A glutamate set among aromatic and hydrophobic side chains is the most distinctive residue of this site on a MoaF-like domain-containing protein. A nanobody directed at that surface was mutated step by step, and each variant was compared with the reference, meaning the best design up to that point. All structures and binding effects here were computed, not measured.

Target sequence: MTAALPGFAGRTYLFEVDNGAAFRNSYSADGTRLRWEGLGESAGQYEDVPLHTAAIAPGIWFISWTERSGITVSHVMDLNSLTVKVFWTWEGETGRVGELHTGTLTPA

Starting nanobody: EVQLVESGGGVVQPGGSLRLSCVASRIVPLSLIMAWYRQTPGNQRDWLATILYFGSTEYADSVKGRFTVSRDNAKNTVYLQMNSLRPEDTALYYCRDTVDGYWGQGTLVTVSS

Predicted complex (target, then binder):
């Protein structure tokens, strides 16, 4: 079924994480790509990535992508409350590591 | 083309502290994943600590609780704060851009009375 565009399509958000990290996240017009750009302590870091997305419930999206570094990121984005659960994974020296964080979105 | 420069090494007594710095070129920002290693003569480089662009850190068991890695984007610098230093921490310390594989030249830390 071809659904309407996801609610994040064509939008830019300030994404602020509970660990102090902050990003400007710009979603493509068709909702298939993200350009994330680090802010503050993450300034100078950015990547444009293709997205894997799935609708979970009205206004709630699962969004995942992989990065050039091998870091993988998954979001549960709730556009009703402008909140995100974010899970980062990466290959650490002693095995694969994962961290779960919560963040907020502010339309930019 | 030198991309990474460590500094802050020196001679310190056991129990002391040092802060190492790693400055990346102003043209090339800090990598998404930066790490610290150390090396004693005749041995391979041992991983110590890693810091990710989103602020998360990982430490080798031998330094956990004593060493802290941090980054400062305004100064294009990664730091290694080393506390409770021991004679076995004596080594040449390197920072590394783990994404692109670059190493610094190293800074020497000597822990002795």

Numbering runs sequentially along each chain and follows no antibody scheme. In the starting model, the nanobody's Y53 in CDR2 hydrogen-bonded to that glutamate, the target's E67, while CDR1, CDR3 and the framework met the surrounding surface.

The first step changed F to W at position 54 and E to Y at position 58, both in CDR2, and the variant's predicted binding fell far short of the reference. F54 had rested against the target's I71, W88 and W90, its backbone hydrogen-bonded to N19, whereas E58 had only grazed the target. The variant could not be placed reliably, so its contacts were unknown and neither mutation could be blamed alone.

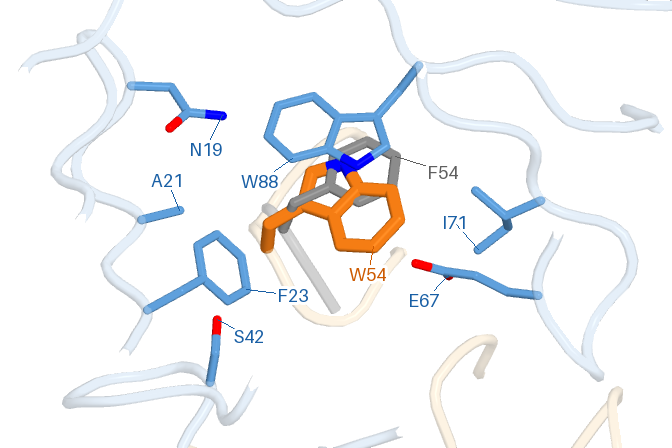
F to W at position 54, overlaid on the earlier pose, with the old side chain gray, the new one orange and target residues, including N19, I71 and W88, blue. Dashes in these pictures mark polar contacts in a single prediction; the discussion ignores those that don't recur across predictions.

Mutating E to W at position 58 severely compromised predicted affinity. The glutamate had skimmed the target's W90, V97 and the loop from G92 to T94, and again no dependable binding pose emerged. Both variants with an aromatic residue here fared badly, suggesting that a lightly engaged position may still lack room for a ring.

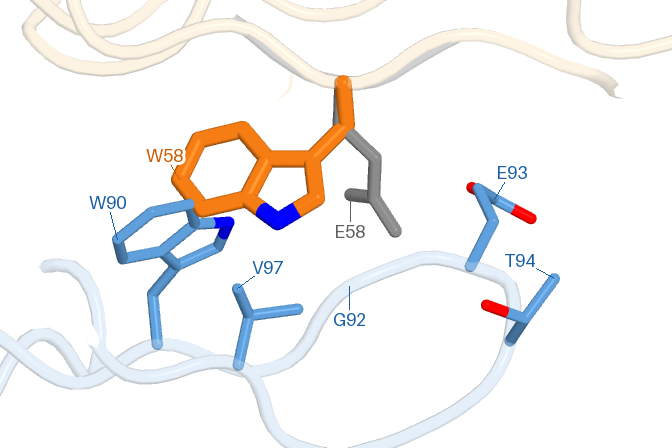
E to W at position 58, overlaid on the earlier pose near the target's W90, E93 and V97.

Carrying L to I at position 30 in CDR1 and S to W at position 56 in CDR2, the nanobody was predicted to attach less firmly. L30 had bonded to the target's Q45 through its backbone, and S56 had lain against W90 while hydrogen-bonding to E99. Tryptophan may have crowded that spot, but the new pose was uncertain and the mutations were not separated.

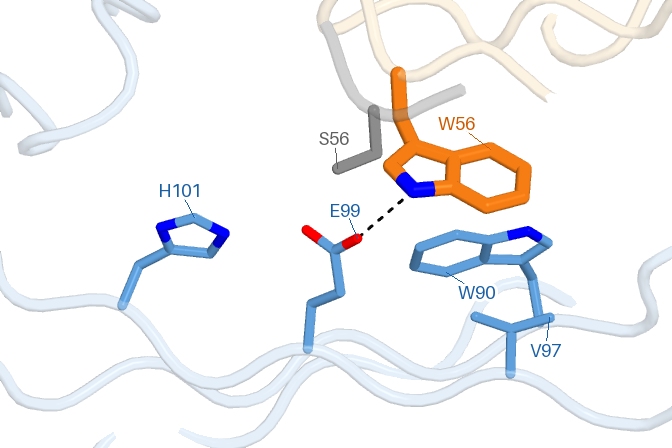
S to W at position 56, with the target's W90, V97, E99 and H101.

With L to F at position 30, the modelled hold on the target tightened, and this variant became the reference. The backbone hydrogen bond to the target's Q45 persisted, and the nanobody's Y53 gained one to the target's W88. The phenyl ring made no new contact itself, so it may have helped indirectly, by influencing how the loops settled.

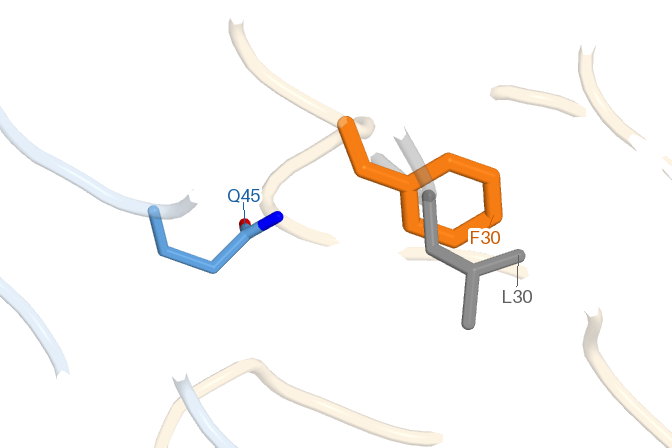
L to F at position 30, beside the target's Q45.

Changing D to L at position 100 in CDR3 impaired predicted binding. The aspartate had formed a salt bridge with the target's R68, while leucine found no lasting partner, and the bond from the nanobody's Y53 to W88 also disappeared. A hydrocarbon side chain cannot complement arginine's charge, which probably explains the loss.

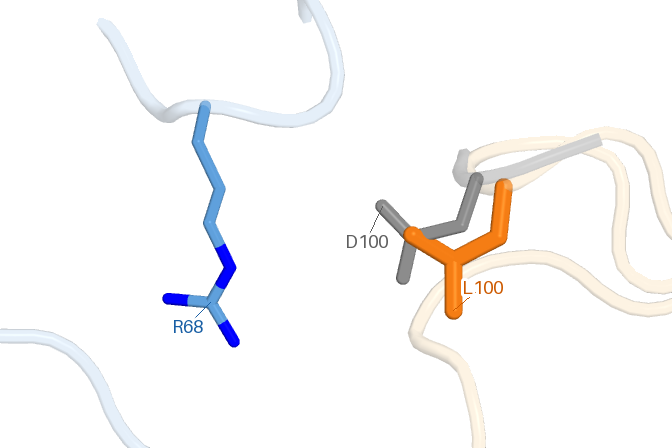
D to L at position 100, beside the target's R68.

With V to T at position 28 in CDR1 and T to R at position 98 in CDR3, the nanobody was expected to bind more tightly, and both mutations were carried forward. V28 had brushed the target's Y46, and threonine there made no persistent contact. At position 98, previously unengaged, arginine formed a salt bridge with the target's E93 and a hydrogen bond to the backbone of E91. A long cation reaching an acidic loop is the likelier explanation, although this step did not isolate it.

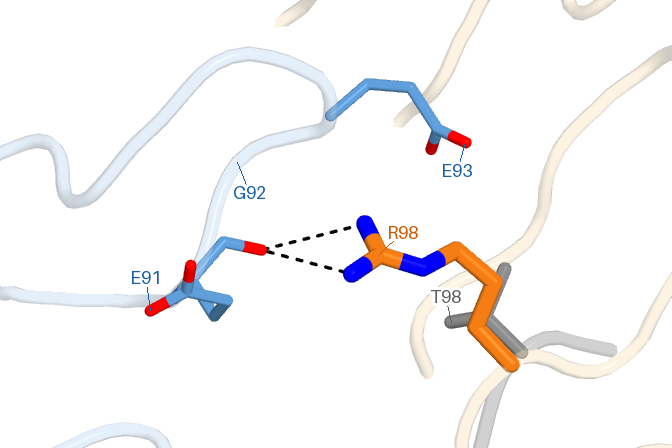
T to R at position 98, with the target's E91, G92 and E93.

The variant with L to A at position 32 in CDR1 far outperformed the reference in predicted binding and replaced it. Leucine had pressed against the target's Q45, whereas alanine only skirted Q45, S69 and I71. Meanwhile the nanobody's L52 regained contact with the target's I71, and Y53 lost its bond to W88, which was evidently dispensable. Removing bulk may have let neighbouring CDR2 seat better.

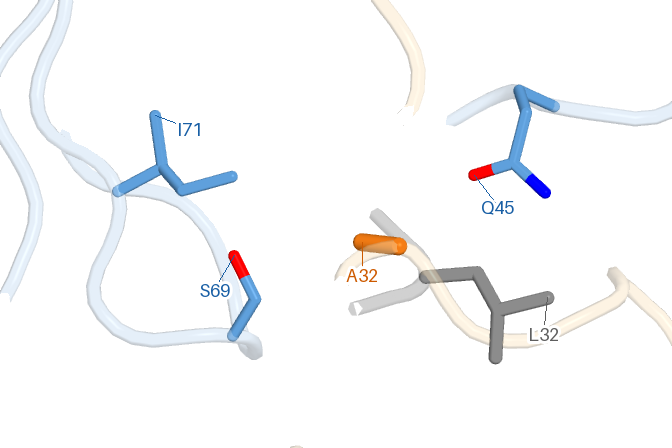
L to A at position 32, with the target's Q45, S69 and I71.

Together, F to L at position 30 and V to I at position 99 in CDR3 compromised predicted affinity. Both positions kept their target partners, Q45 and S69 respectively. Elsewhere, the nanobody's P29 left the target's Y46 and its L52 left I71, while its E58 gained packing and a hydrogen bond with W90. The interface seemed to have shifted unfavourably.

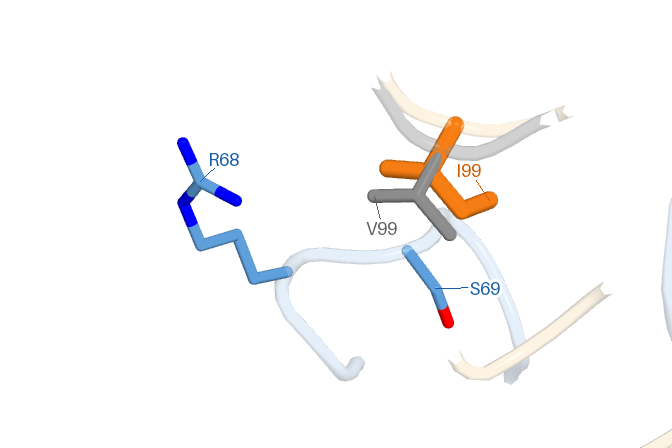
V to I at position 99, with the target's R68 and S69.

Carrying Y to R at position 53, the nanobody was predicted to attach about as firmly, and the reference stayed. Tyrosine had nestled among the target's F23, W36, Q45, E67 and I71, hydrogen-bonding to E67 and, through its backbone, to S42. Arginine lost F23 and S42 but kept W36, Q45 and I71 and formed a salt bridge with E67. Its flat, charged tip plausibly made up for the missing ring.

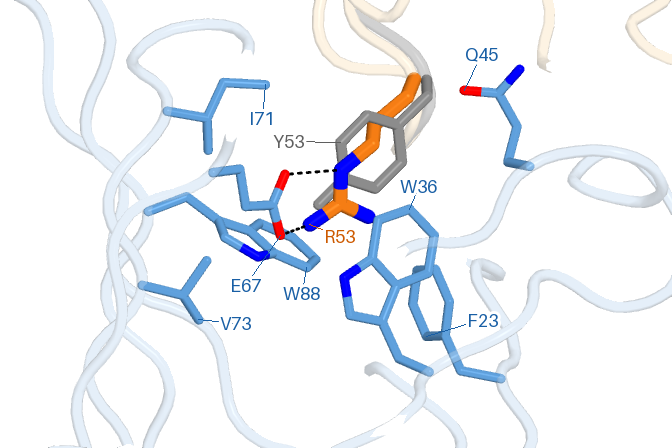
Y to R at position 53, among the target's F23, W36, Q45, E67 and I71.

With S to A at position 56, the modelled hold was essentially unchanged, and serine was retained. Alanine still lay against the target's W90 but could not hydrogen-bond to E99. That bond apparently added little, perhaps because water can satisfy the same groups.

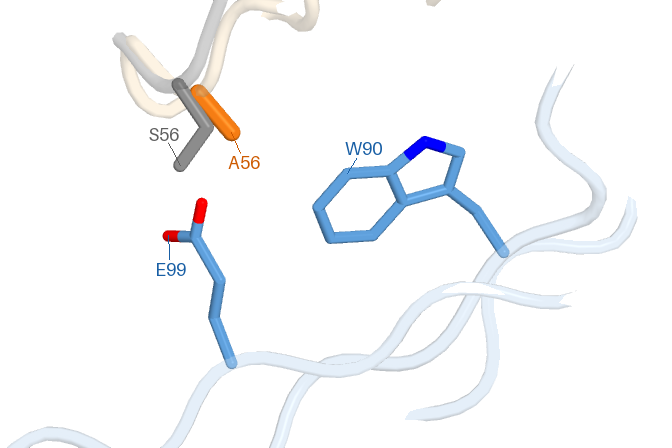
S to A at position 56, with the target's W90 and E99.

Pairing Y to V at position 53 with R to D at position 98 greatly impaired predicted binding. Valine touched only the target's S42 and Q45, and the nanobody's F54 picked up F23, W36 and V73 without rescuing the design. Aspartate lost arginine's links to the target's E91 and E93, and framework residue Y37 also let go of E93. An underfilled pocket and charge repulsion could both have contributed.

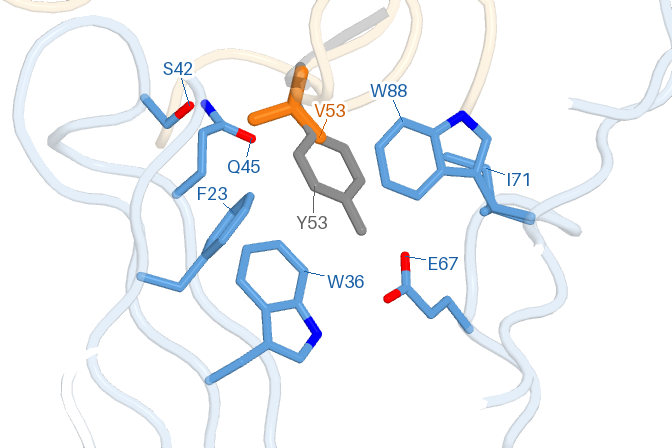
Y to V at position 53, with the target's F23, W36, S42, Q45 and E67.

With L to F at position 52 in CDR2, the nanobody was expected to bind far less tightly. Leucine had spanned the target's I71 and W90, but phenylalanine kept only W90. The nanobody's S56 and Y37 lost their packing against W90 and E93 respectively, although E58 engaged W90. The rigid ring probably fitted poorly where a branched side chain had sat.

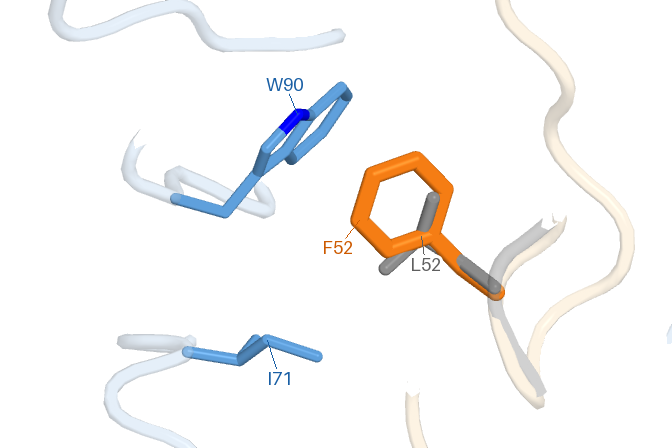
L to F at position 52, with the target's I71 and W90.

The variant with Y to K at position 53 badly underperformed the reference in predicted binding. Lysine formed a salt bridge with the target's E67 and kept W36, Q45 and the backbone bond to S42, but lost F23 and I71. Since arginine had been tolerated, charge alone seemed insufficient, and a broad, flat group able to reach I71 may have been the difference.

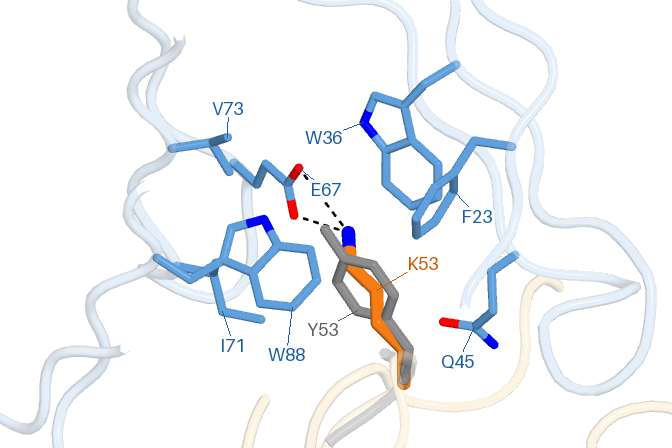
Y to K at position 53, among the target's F23, W36, E67 and I71.

Combining A to L at position 32 with Y to D at position 53 sharply reduced predicted affinity. Leucine returned to the target's Q45 and S69, aspartate made only glancing contact with S42 and Q45, and the nanobody's P29 left Y46. This reversed an earlier gain and also put a short acid in a pocket containing the target's E67, so both mutations probably hurt.

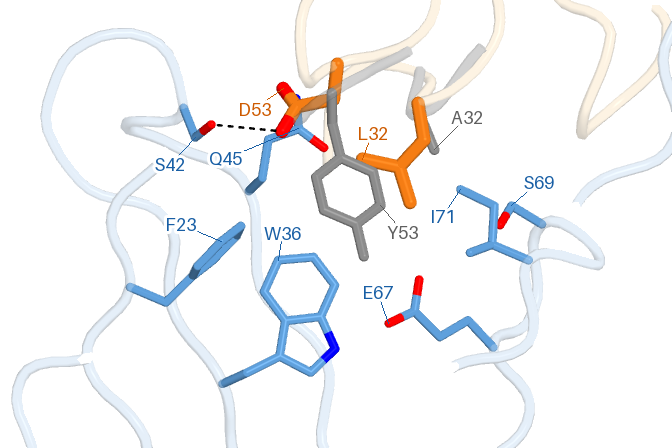
Y to D at position 53 and A to L at position 32, with the target's S42, Q45, E67 and S69.

Carrying F to Y at position 30 and D to S at position 100, the nanobody was predicted to attach less firmly. Position 30 traded its backbone bond to the target's Q45 for packing against R68, serine lost the salt bridge to R68, and the nanobody's L52 slipped off I71. The result fitted a preference for an acid at position 100, though tyrosine may have shared the blame.

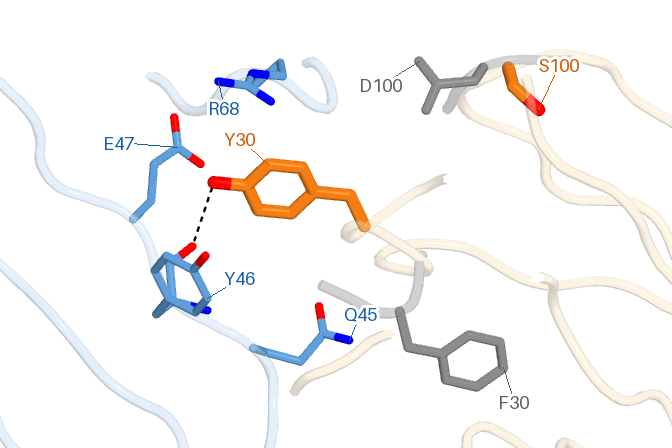
F to Y at position 30 and D to S at position 100, with the target's Q45, Y46, E47 and R68.

With V to I at position 99 alone, the modelled hold loosened. Both side chains rested on the target's S69, so the contacts did not explain the difference. Still, this mutation could account for some of the earlier loss when it accompanied leucine at position 30.

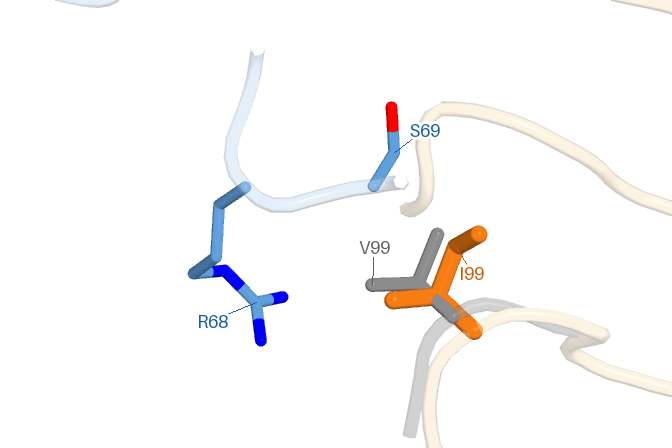
V to I at position 99, next to the target's R68 and S69.

Introducing Y to W at position 53 and S to R at position 56 strongly impaired predicted binding. Tryptophan met the target's F23, W36, S42 and Q45 but lost E67 and I71, while arginine kept W90 and formed a salt bridge with E99. The nanobody's I33 and L52 both came away from I71, and F54 lost its backbone bond to N19. The combined bulk may have prised the central interface apart.

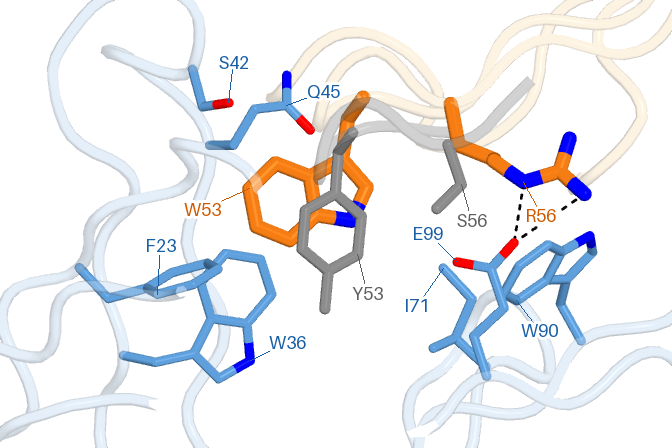
Y to W at position 53 and S to R at position 56, with the target's F23, W36, I71, W90 and E99.

With R to K at position 98, the nanobody was expected to bind about as tightly, and arginine stayed. Lysine preserved the salt bridge to the target's E93 without the bond to the E91 backbone, suggesting that positive charge mattered most here.

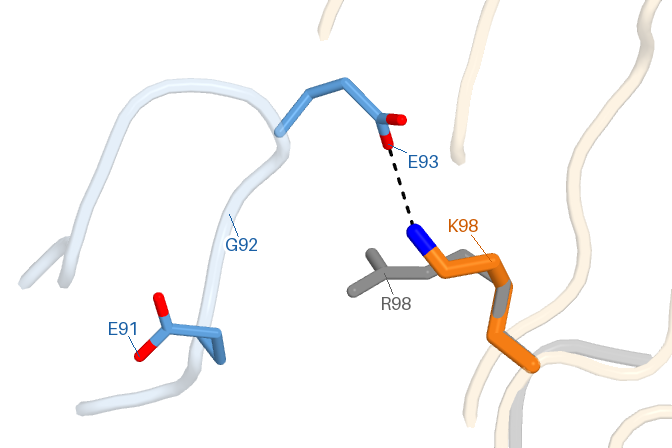
R to K at position 98, with the target's E91, G92 and E93.

The variant with Y to Q at position 53 underperformed the reference in predicted binding. Glutamine kept the target's W36, Q45 and S42 but lost F23, E67 and I71, consistent with an incompletely filled pocket. The contacts did not reveal why it cost less than lysine.

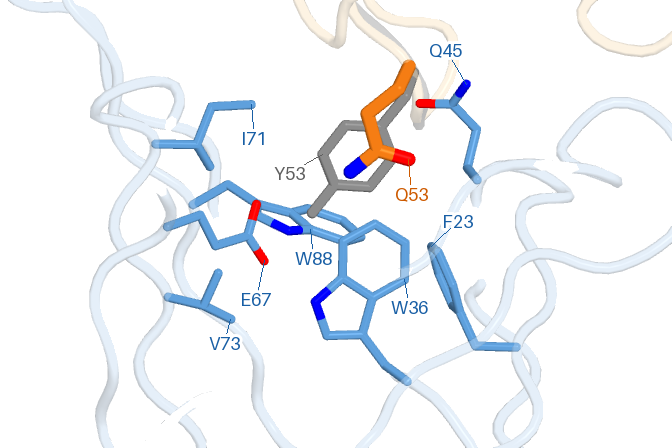
Y to Q at position 53, among the target's F23, W36, Q45, E67 and I71.

The best design overall carried V to T at position 28, L to F at position 30, L to A at position 32 and T to R at position 98. It had a confidently modelled interface and was predicted to bind far better than the start.

Final nanobody: EVQLVESGGGVVQPGGSLRLSCVASRITPFSAIMAWYRQTPGNQRDWLATILYFGSTEYADSVKGRFTVSRDNAKNTVYLQMNSLRPEDTALYYCRDRVDGYWGQGTLVTVSS

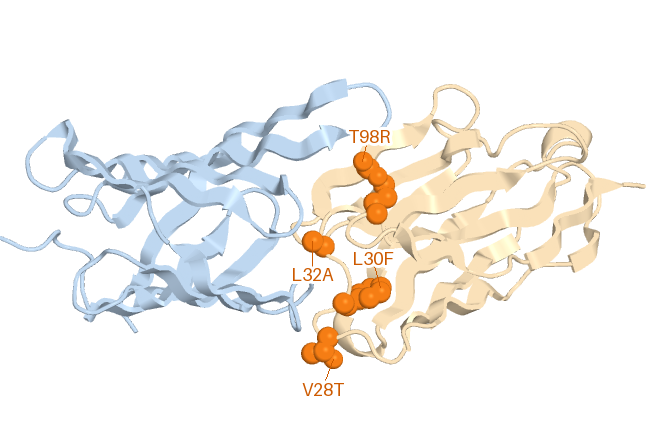
The whole final complex, with the target pale blue, the nanobody pale orange and side chains that differ from the start as orange spheres.

For this target, the predictions favor a binder centred on CDR2. Position 53 needs a long, flat side chain that reaches both the target's E67 and I71, either tyrosine or arginine. The binder's L52 and F54 cover the hydrophobic surface around the target's I71 and W90, and a small serine or alanine suits position 56. In CDR1, the models prefer phenylalanine at 30 and alanine at 32 over leucine at either. In CDR3, they favor a positive charge at 98 facing the target's E93, valine at 99 and aspartate at 100 facing R68.

The predictions argue against lysine or glutamine at 53, phenylalanine at 52, isoleucine at 99 and tryptophan at 58. Tryptophan at 53, 54 or 56 and short side chains at 53 also look unfavourable, although they were seen only alongside other mutations. Around the core, a close fit appears to matter more than added bulk, and at the edge the models favor complementary charge.